The target is a DNA-binding transcriptional regulator of the MarR family, from Actinomycetes. Its site is mostly helical, with a nonpolar patch bordered by polar and largely basic side chains.

Target sequence: MNDTEPSAVPWLSADEQRAWRAFVRVHLKLSARMAADLQSHSGLSSADFEVLVAVTDVSEGRVRFQDLAKDLDWEQSRLSHQIRRMIKRDLVAREECEEDGRGAYVAISEHGRAVIEAAAPRHVRVVRRLVLDGLTAEEFAELGRLSAKLSDQIDRVETA

The starting binder, an 87-residue miniprotein: LSIILEVLLELLEEKYEQWKEEGFEKNVAEYAGFLDVVINESYDNAESEEDKEFFKELGYDFDETEADAEETVRHFEKLIEYLRRRR

Folding the sequences together gives this model.
């Protein structure tokens, strides 16, 4: 079975493959269920929610466009398209930097703030129902530790 | 087809059949939100420039916050058919 090629390829074992597939599957199922709930009850896409959270995490409720793209890890063309759609729905506004005229800010509108504030409590309850209610406190803490450990490993490994 | 794209196709097909049984006129917002995530995840996990361009264009063409049932079904079917061909 495992002797048809040189052993240079570090194939996953059957158990490793099962665990990896389970990890991938739960991420996708969770993301899709949370997005479906958010859209049906708040009229927000997942992308809308991410932008609104990122902008509200800043005390002034505004952030430079390029900093927002970096924080979200989005290509600038993707962010530009998203912001255009959100402006049409009065969730955010584009504000020019008076100093140089090129440092545009993305600012949350009063309507955008009302929408995210109304959506956030339900979003938390959905996370509790889908994840925390299925785990003990110890299990959830372990998930947090493992997630942080993997995040650190990813940061240490260069892509090139 | 990557493991991630294969899982996405499985979830997409399962959700499409569920919706078809319920009736496509029902719960449009829920299914549009689901589809939006699957399109974006497909884009983020595309392995070729051809696939990446397809998913990008599909995502720009689909506005999940305004789509009606017919438009949402059409995009479901387009994505399912594309992913099946890439298998």
């Amino acid at each position: 079975m495992n002797d048809t090629e040189p052993s240079a390829v570090p194939w996953l074992s059957a158990d490793e493959q099962r665990a990896w597939r389970a990890f991938v599957r739960v991420h996708l199922k969770l993301s899709a269920r949370m997005a479906a709930d958010l859209q049906s009850h708040s009229g927000l896409s997942s992308a809308d929610f991410e932008v609104l959270v990122a902008v509200t995490d800043v005390s002034e409720g505004r952030v430079r466009f390029q900093d927002l793209a970096k924080d979200l890890d989005w290509e600038q063309s993707r962010l530009s398209h998203q912001i255009r759609r959100m402006i049409k729905r009065d969730l955010v506004a584009r504000e020019e930097c008076e100093e140089d005229g090129r440092g545009a800010y993305v600012a949350i509108s009063e309507h955008g703030r009302a929408v995210i504030e109304a959506a956030a409590p339900r979003h938390v309850r959905v996370v509790r129902r889908l994840v925390l209610d299925g785990l003990t406190a110890e299990e959830f803490a372990e998930l947090g530790r493992l997630s942080a450990k993997l995040s650190d490993q990813i940061d240490r490994v260069e892509t090139a | 087809l990557s493991i991630i794209l294969e899982v996405l196709l499985e979830l997409l097909e399962e959700k499409y059949e569920q919706w078809k049984e319920e009736g496509f006129e029902k719960n449009v917002a829920e299914y549009a939100g689901f589809l939006d995530v699957v399109i974006n995840e497909s884009y983020d996990n595309a392995e070729s420039e051809e696939d990446k361009e397809f998913f990008k264009e599909l995502g720009y063409d689909f506005d999940e916050t305004e789509a009606d049932a017919e438009e949402t079904v059409r995009h479901f079917e387009k994505l399912i058919e594309y992913l099946r061909r890439r298998r």

All structures and binding effects here are computed, and none has been checked by experiment. Edits always refer to the binder, and each round builds on the best design so far.

What happens in the opening round with E30Y/T65R, in helix 2 and a loop? Predicted binding is unchanged, and the starting design stays. E30 only grazes the target's A36 and S40, whereas Y30 lies against target R33 and A36 and hydrogen-bonds to R33. R65 keeps threonine's contact with target R89 but brings like charges together. A gain and a penalty may cancel, though neither edit is tested alone.

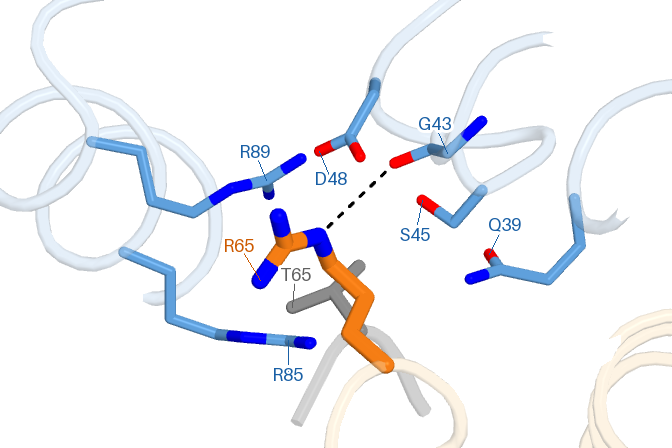
T65R near target Q39, G43, S45, D48, R85 and R89, with the old side chain gray, the new one orange and target residues blue. Throughout, dashed lines are the polar contacts of just the one model drawn; a bond that most other predictions lack is treated as absent in the text.

How does I4F/T65I, in helix 1 and the same loop, compare? The modelled interface holds about level, and the pair is set aside. I4 touches target V24, and the larger F4 also reaches H27 and L28. However, I65 gives up the contact with target R89, and binder E64 loses its hydrogen bond to target S45, perhaps offsetting the extra packing.

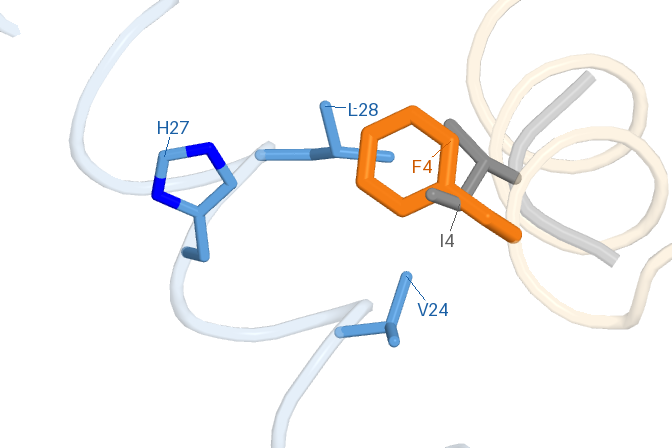
I4F beside target V24, H27 and L28.

What does F34M do in helix 2? It is predicted to improve binding and is carried forward. F34 rests on target A32, while M34 covers both A32 and A36. A flexible methionine plausibly follows this shallow alanine surface better than a rigid ring. Binder I3 and E30 also gain contacts with target W20 and S40, respectively.

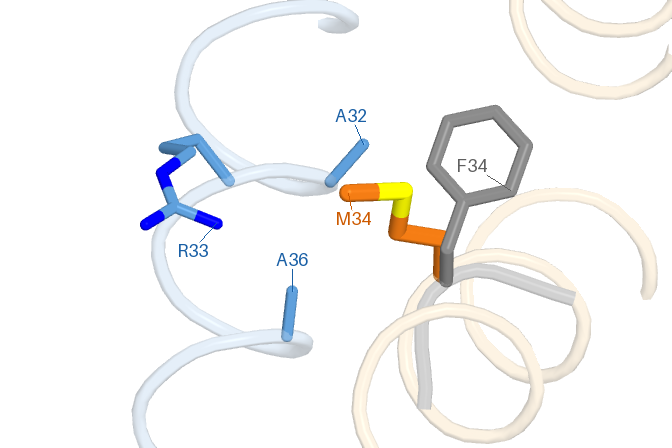
F34M with target A32, R33 and A36.

What follows from E10F/Y60D, in helices 1 and 3? The modelled interface deteriorates sharply, and both edits are dropped. E10 forms salt bridges with target R21 and R25, whereas F10 merely leans on R21. D60 still touches target H81 and makes hydrogen bonds to H81 and R85, but loses tyrosine's bond to the backbone of target S77. The binder also shifts its pose. Lost charge pairing is a plausible cause, but the round cannot divide the blame.

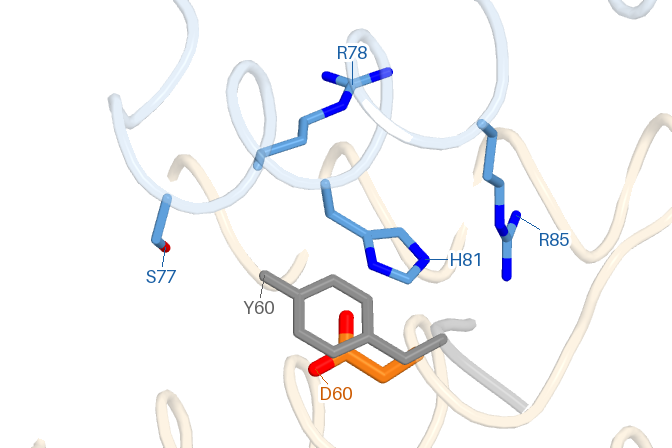
Y60D among target S77, R78, H81 and R85.

Does A29S, in helix 2, make a difference? Predicted binding is essentially unchanged, so alanine stays. Both side chains sit against target Q39 and S40, and the added hydroxyl finds no hydrogen bond to the target.

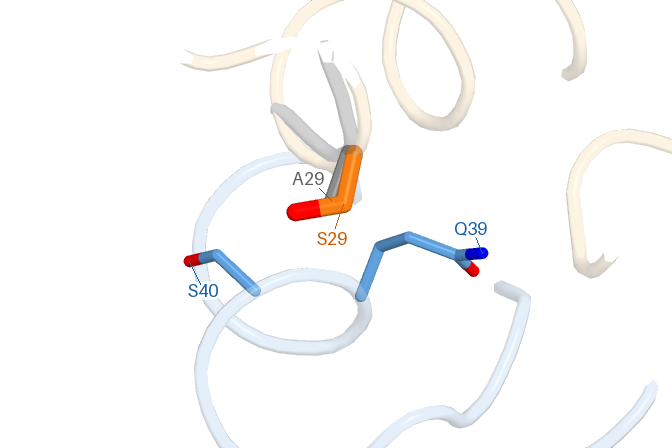
A29S next to target Q39 and S40.

How does the binder fare with L11Y, in helix 1? The modelled interface improves, and Y11 joins M34 in the best design so far. Tyrosine keeps leucine's contacts with target L28 and K29 and extends to A32. That wider coverage seems to outweigh the packing lost by binder V7 and E41 on target L28, and by binder V37 on target A35.

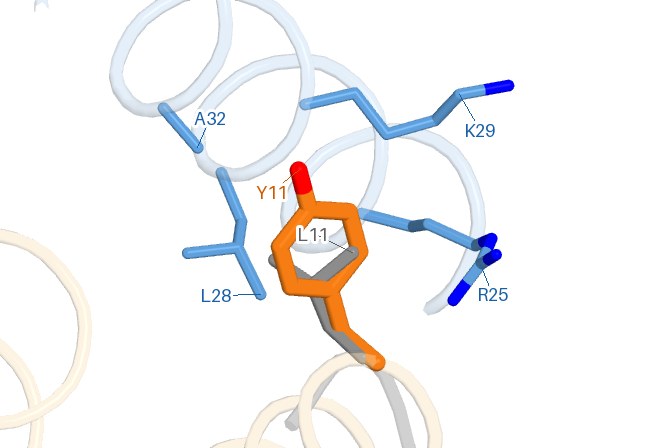
L11Y with target R25, L28, K29 and A32.

What if helix 2 receives A29P? Predicted binding stays about the same, and the edit is not kept. Proline restricts the backbone but meets the same target residues as alanine, Q39 and S40. A new salt bridge from binder E66 to target K88 brings no evident benefit.

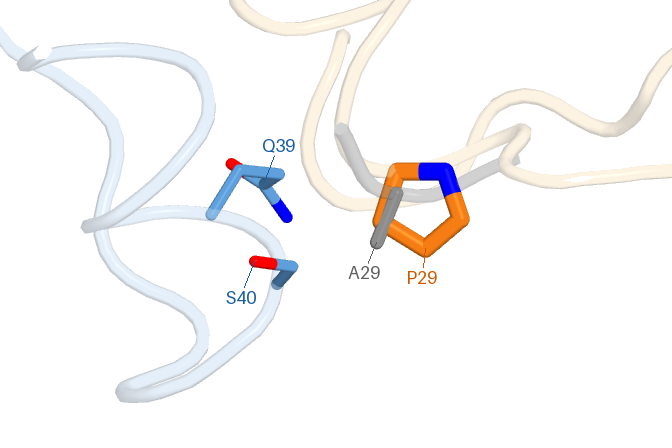
A29P beside target Q39 and S40.

What comes of shortening a helix 1 side chain through L8A? The modelled interface fares about as well as before, and leucine is retained. L8 nestles against target L28, which alanine scarcely reaches. The contact appears dispensable, possibly because binder Y11 still covers L28 and binder E41 regains its contact there.

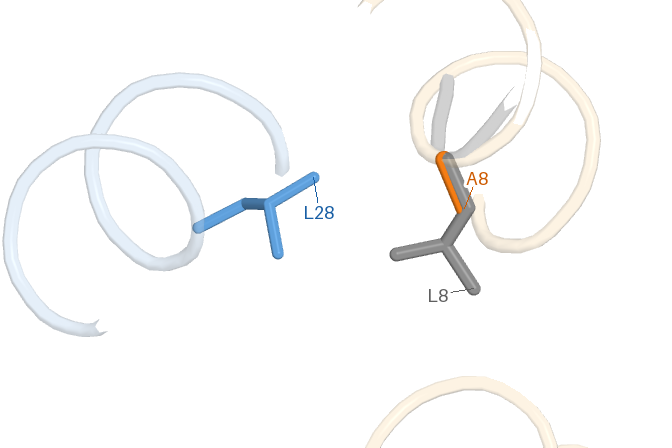
L8A opposite target L28.

How does the loop edit E64T turn out? Predicted binding is unchanged, and E64 stays. Glutamate hydrogen-bonds to target S45 and forms a salt bridge with R85, and threonine trades these for a hydrogen bond to target Q39. Elsewhere, binder Y60 gains a backbone hydrogen bond with target R85, while binder D44 loses its salt bridge to target R78. The exchange of polar contacts seems roughly even.

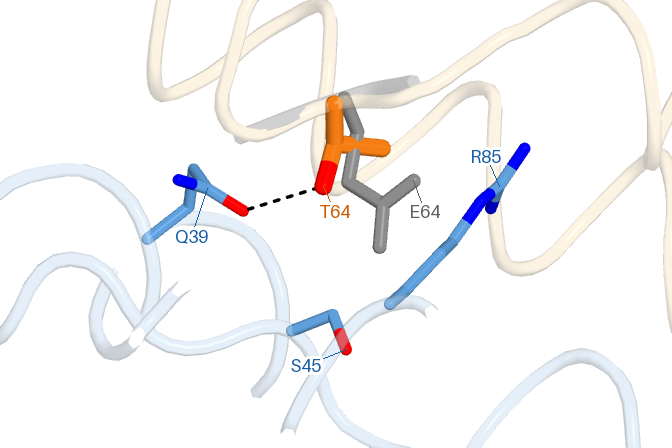
E64T among target Q39, S45 and R85.

What is the effect of M34A, in helix 2? It is predicted to impair binding, so methionine remains. Where M34 spans target A32 and A36, alanine only brushes A32. Binder E64 also loses its polar links to target S45 and R85. Since methionine outperforms both phenylalanine and alanine, this position probably needs reach combined with flexibility.

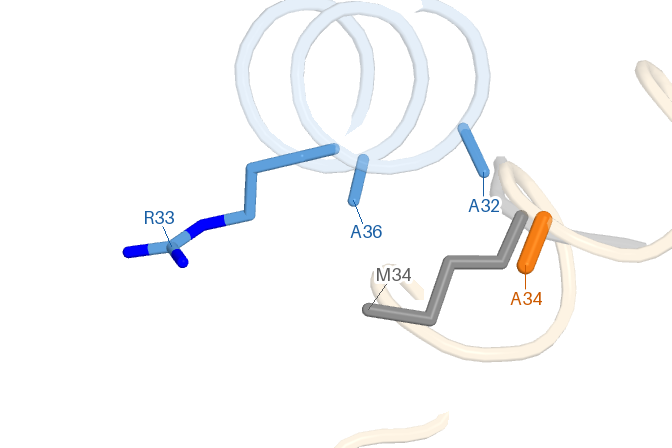
M34A with target A32, R33 and A36.

What does A29P/E64P bring to helix 2 and the loop? Predicted binding is improved, and both prolines enter the best design so far. P29 keeps alanine's contacts with target Q39 and S40. P64 gives up glutamate's links to target S45 and R85 and makes a backbone hydrogen bond with Q39. Nearby, binder T65 settles against target S45, and binder Y60 gains a backbone hydrogen bond with target R85.

A29P alone makes no clear difference on this same design, so the gain appears to require E64P, either by itself or together with P29. Threonine at position 64 also bonds to target Q39, without benefit, which suggests that proline's stiffening of the loop may matter more than simply reaching that residue.

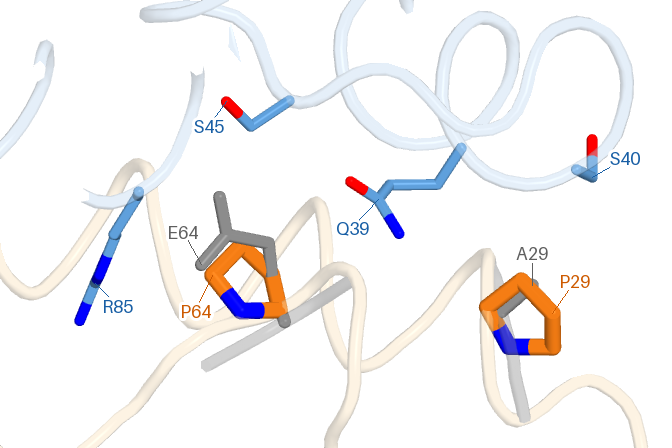
E64P and A29P with target Q39, S40, S45 and R85.

Does removing a helix 2 side chain through D36G alter anything? Predicted binding holds steady, and the edit is left out. D36 has only a glancing contact with target S45, and glycine has no lasting contact at all, so there is probably little to lose.

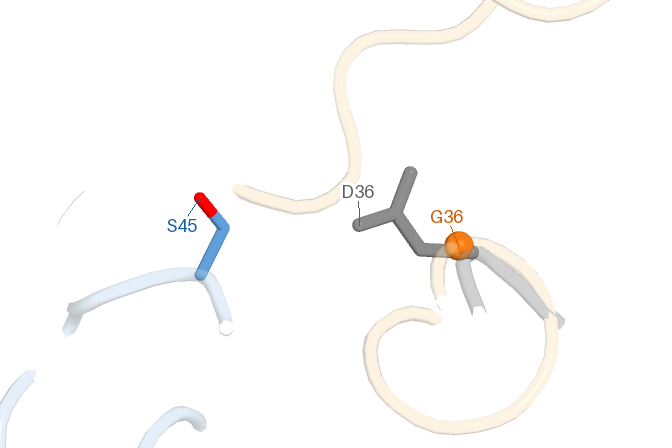
D36G near target S45.

What about adding a side chain to helix 3 with G59Y? The modelled interface is about as good as before, and glycine stays. Tyrosine preserves the backbone hydrogen bond with target R85, lies against R78 and H81, and hydrogen-bonds to Q82. The contacts do not explain why these additions bring no gain.

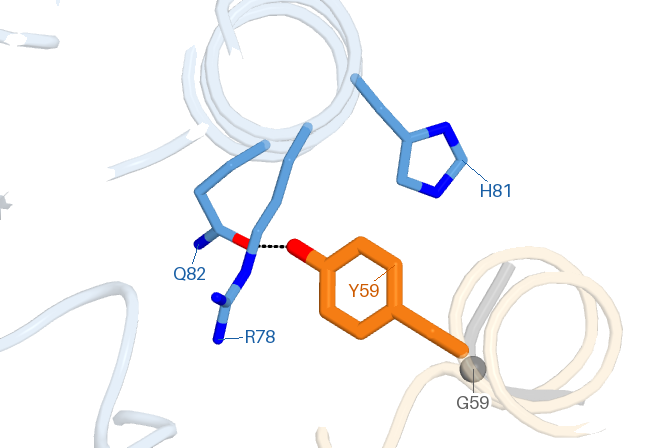
G59Y with target R78, H81 and Q82.

Where does G33I/V38M, both in helix 2, lead? Predicted binding is reduced, and the pair is discarded. G33 and V38 hardly meet the target, whereas I33 presses on target A35, Q39 and S45, and M38 on target L28. Meanwhile, binder P29 loses contact with target Q39 and S40, and binder Y11 with target L28. The added bulk may displace well-placed neighbours, though either edit could be responsible.

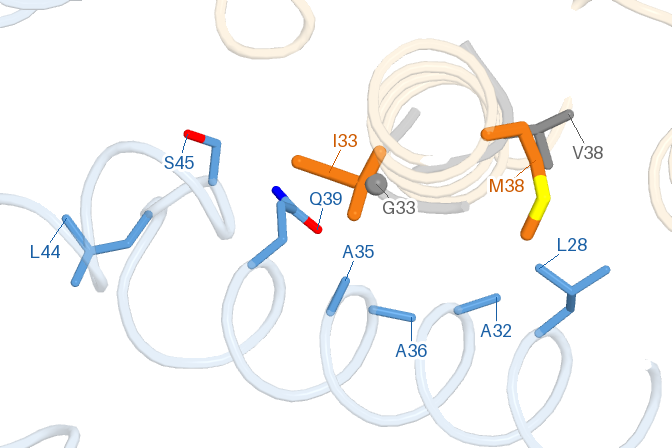
G33I and V38M among target L28, A32, A35, A36, Q39, L44 and S45.

How does the loop respond to T65N? Predicted binding is unchanged, so threonine stays. T65 touches target S45 and R89 and hydrogen-bonds to R89. Asparagine keeps the R89 interactions and adds hydrogen bonds to target Q39 and D48, but leaves S45, and binder P64 loses its backbone bond with Q39. The new bonds may only compensate for what is lost.

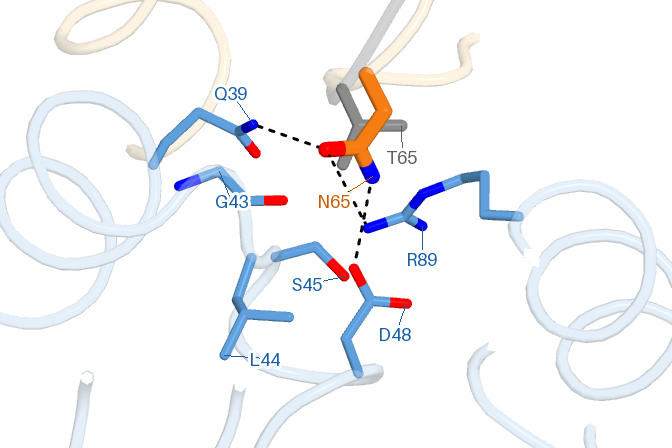
T65N near target Q39, G43, L44, S45, D48 and R89.

The best design overall carries L11Y/A29P/F34M/E64P. It is predicted to bind far better than the start, and its interface is modelled with confidence.

Final sequence: LSIILEVLLEYLEEKYEQWKEEGFEKNVPEYAGMLDVVINESYDNAESEEDKEFFKELGYDFDPTEADAEETVRHFEKLIEYLRRRR

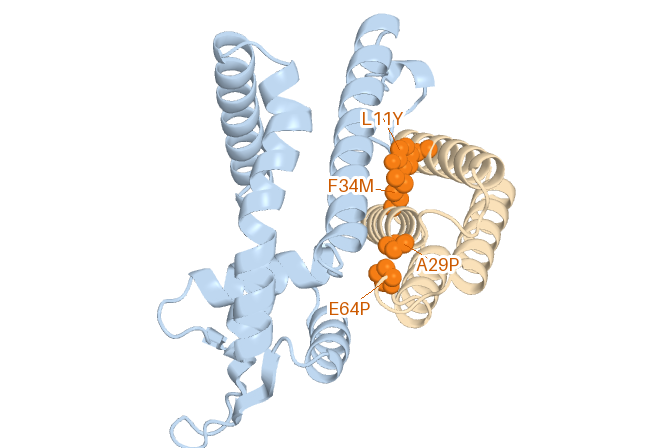
The whole final complex, with the target pale blue, the binder pale orange and the side chains that differ from the start as orange spheres.

Against this target, the predictions favor a binder that closely covers the helical face from target V24 to A36. On the binder, that means tyrosine at position 11 reaching target L28, K29 and A32, and a long, flexible nonpolar side chain at 34 spanning target A32 and A36, with binder I4, V7 and V37 packing alongside. They also favor proline at binder position 64, tested together with proline at 29, near target Q39.

Around this patch, the favored model pairs binder acids with target arginines: E6 and E10 with R21, E14 with R25, D44 with R78, and D63 with R85. Binder Y60 rests against target H81. The changes to avoid in the binder are trimming position 34 to alanine, enlarging 33 and 38 together, and giving up the acid at 10 along with the aromatic ring at 60. Extra contacts at binder positions 4, 30, 59 and 65 bring no predicted gain in the variants tried, so each new contact is best weighed against what it may displace.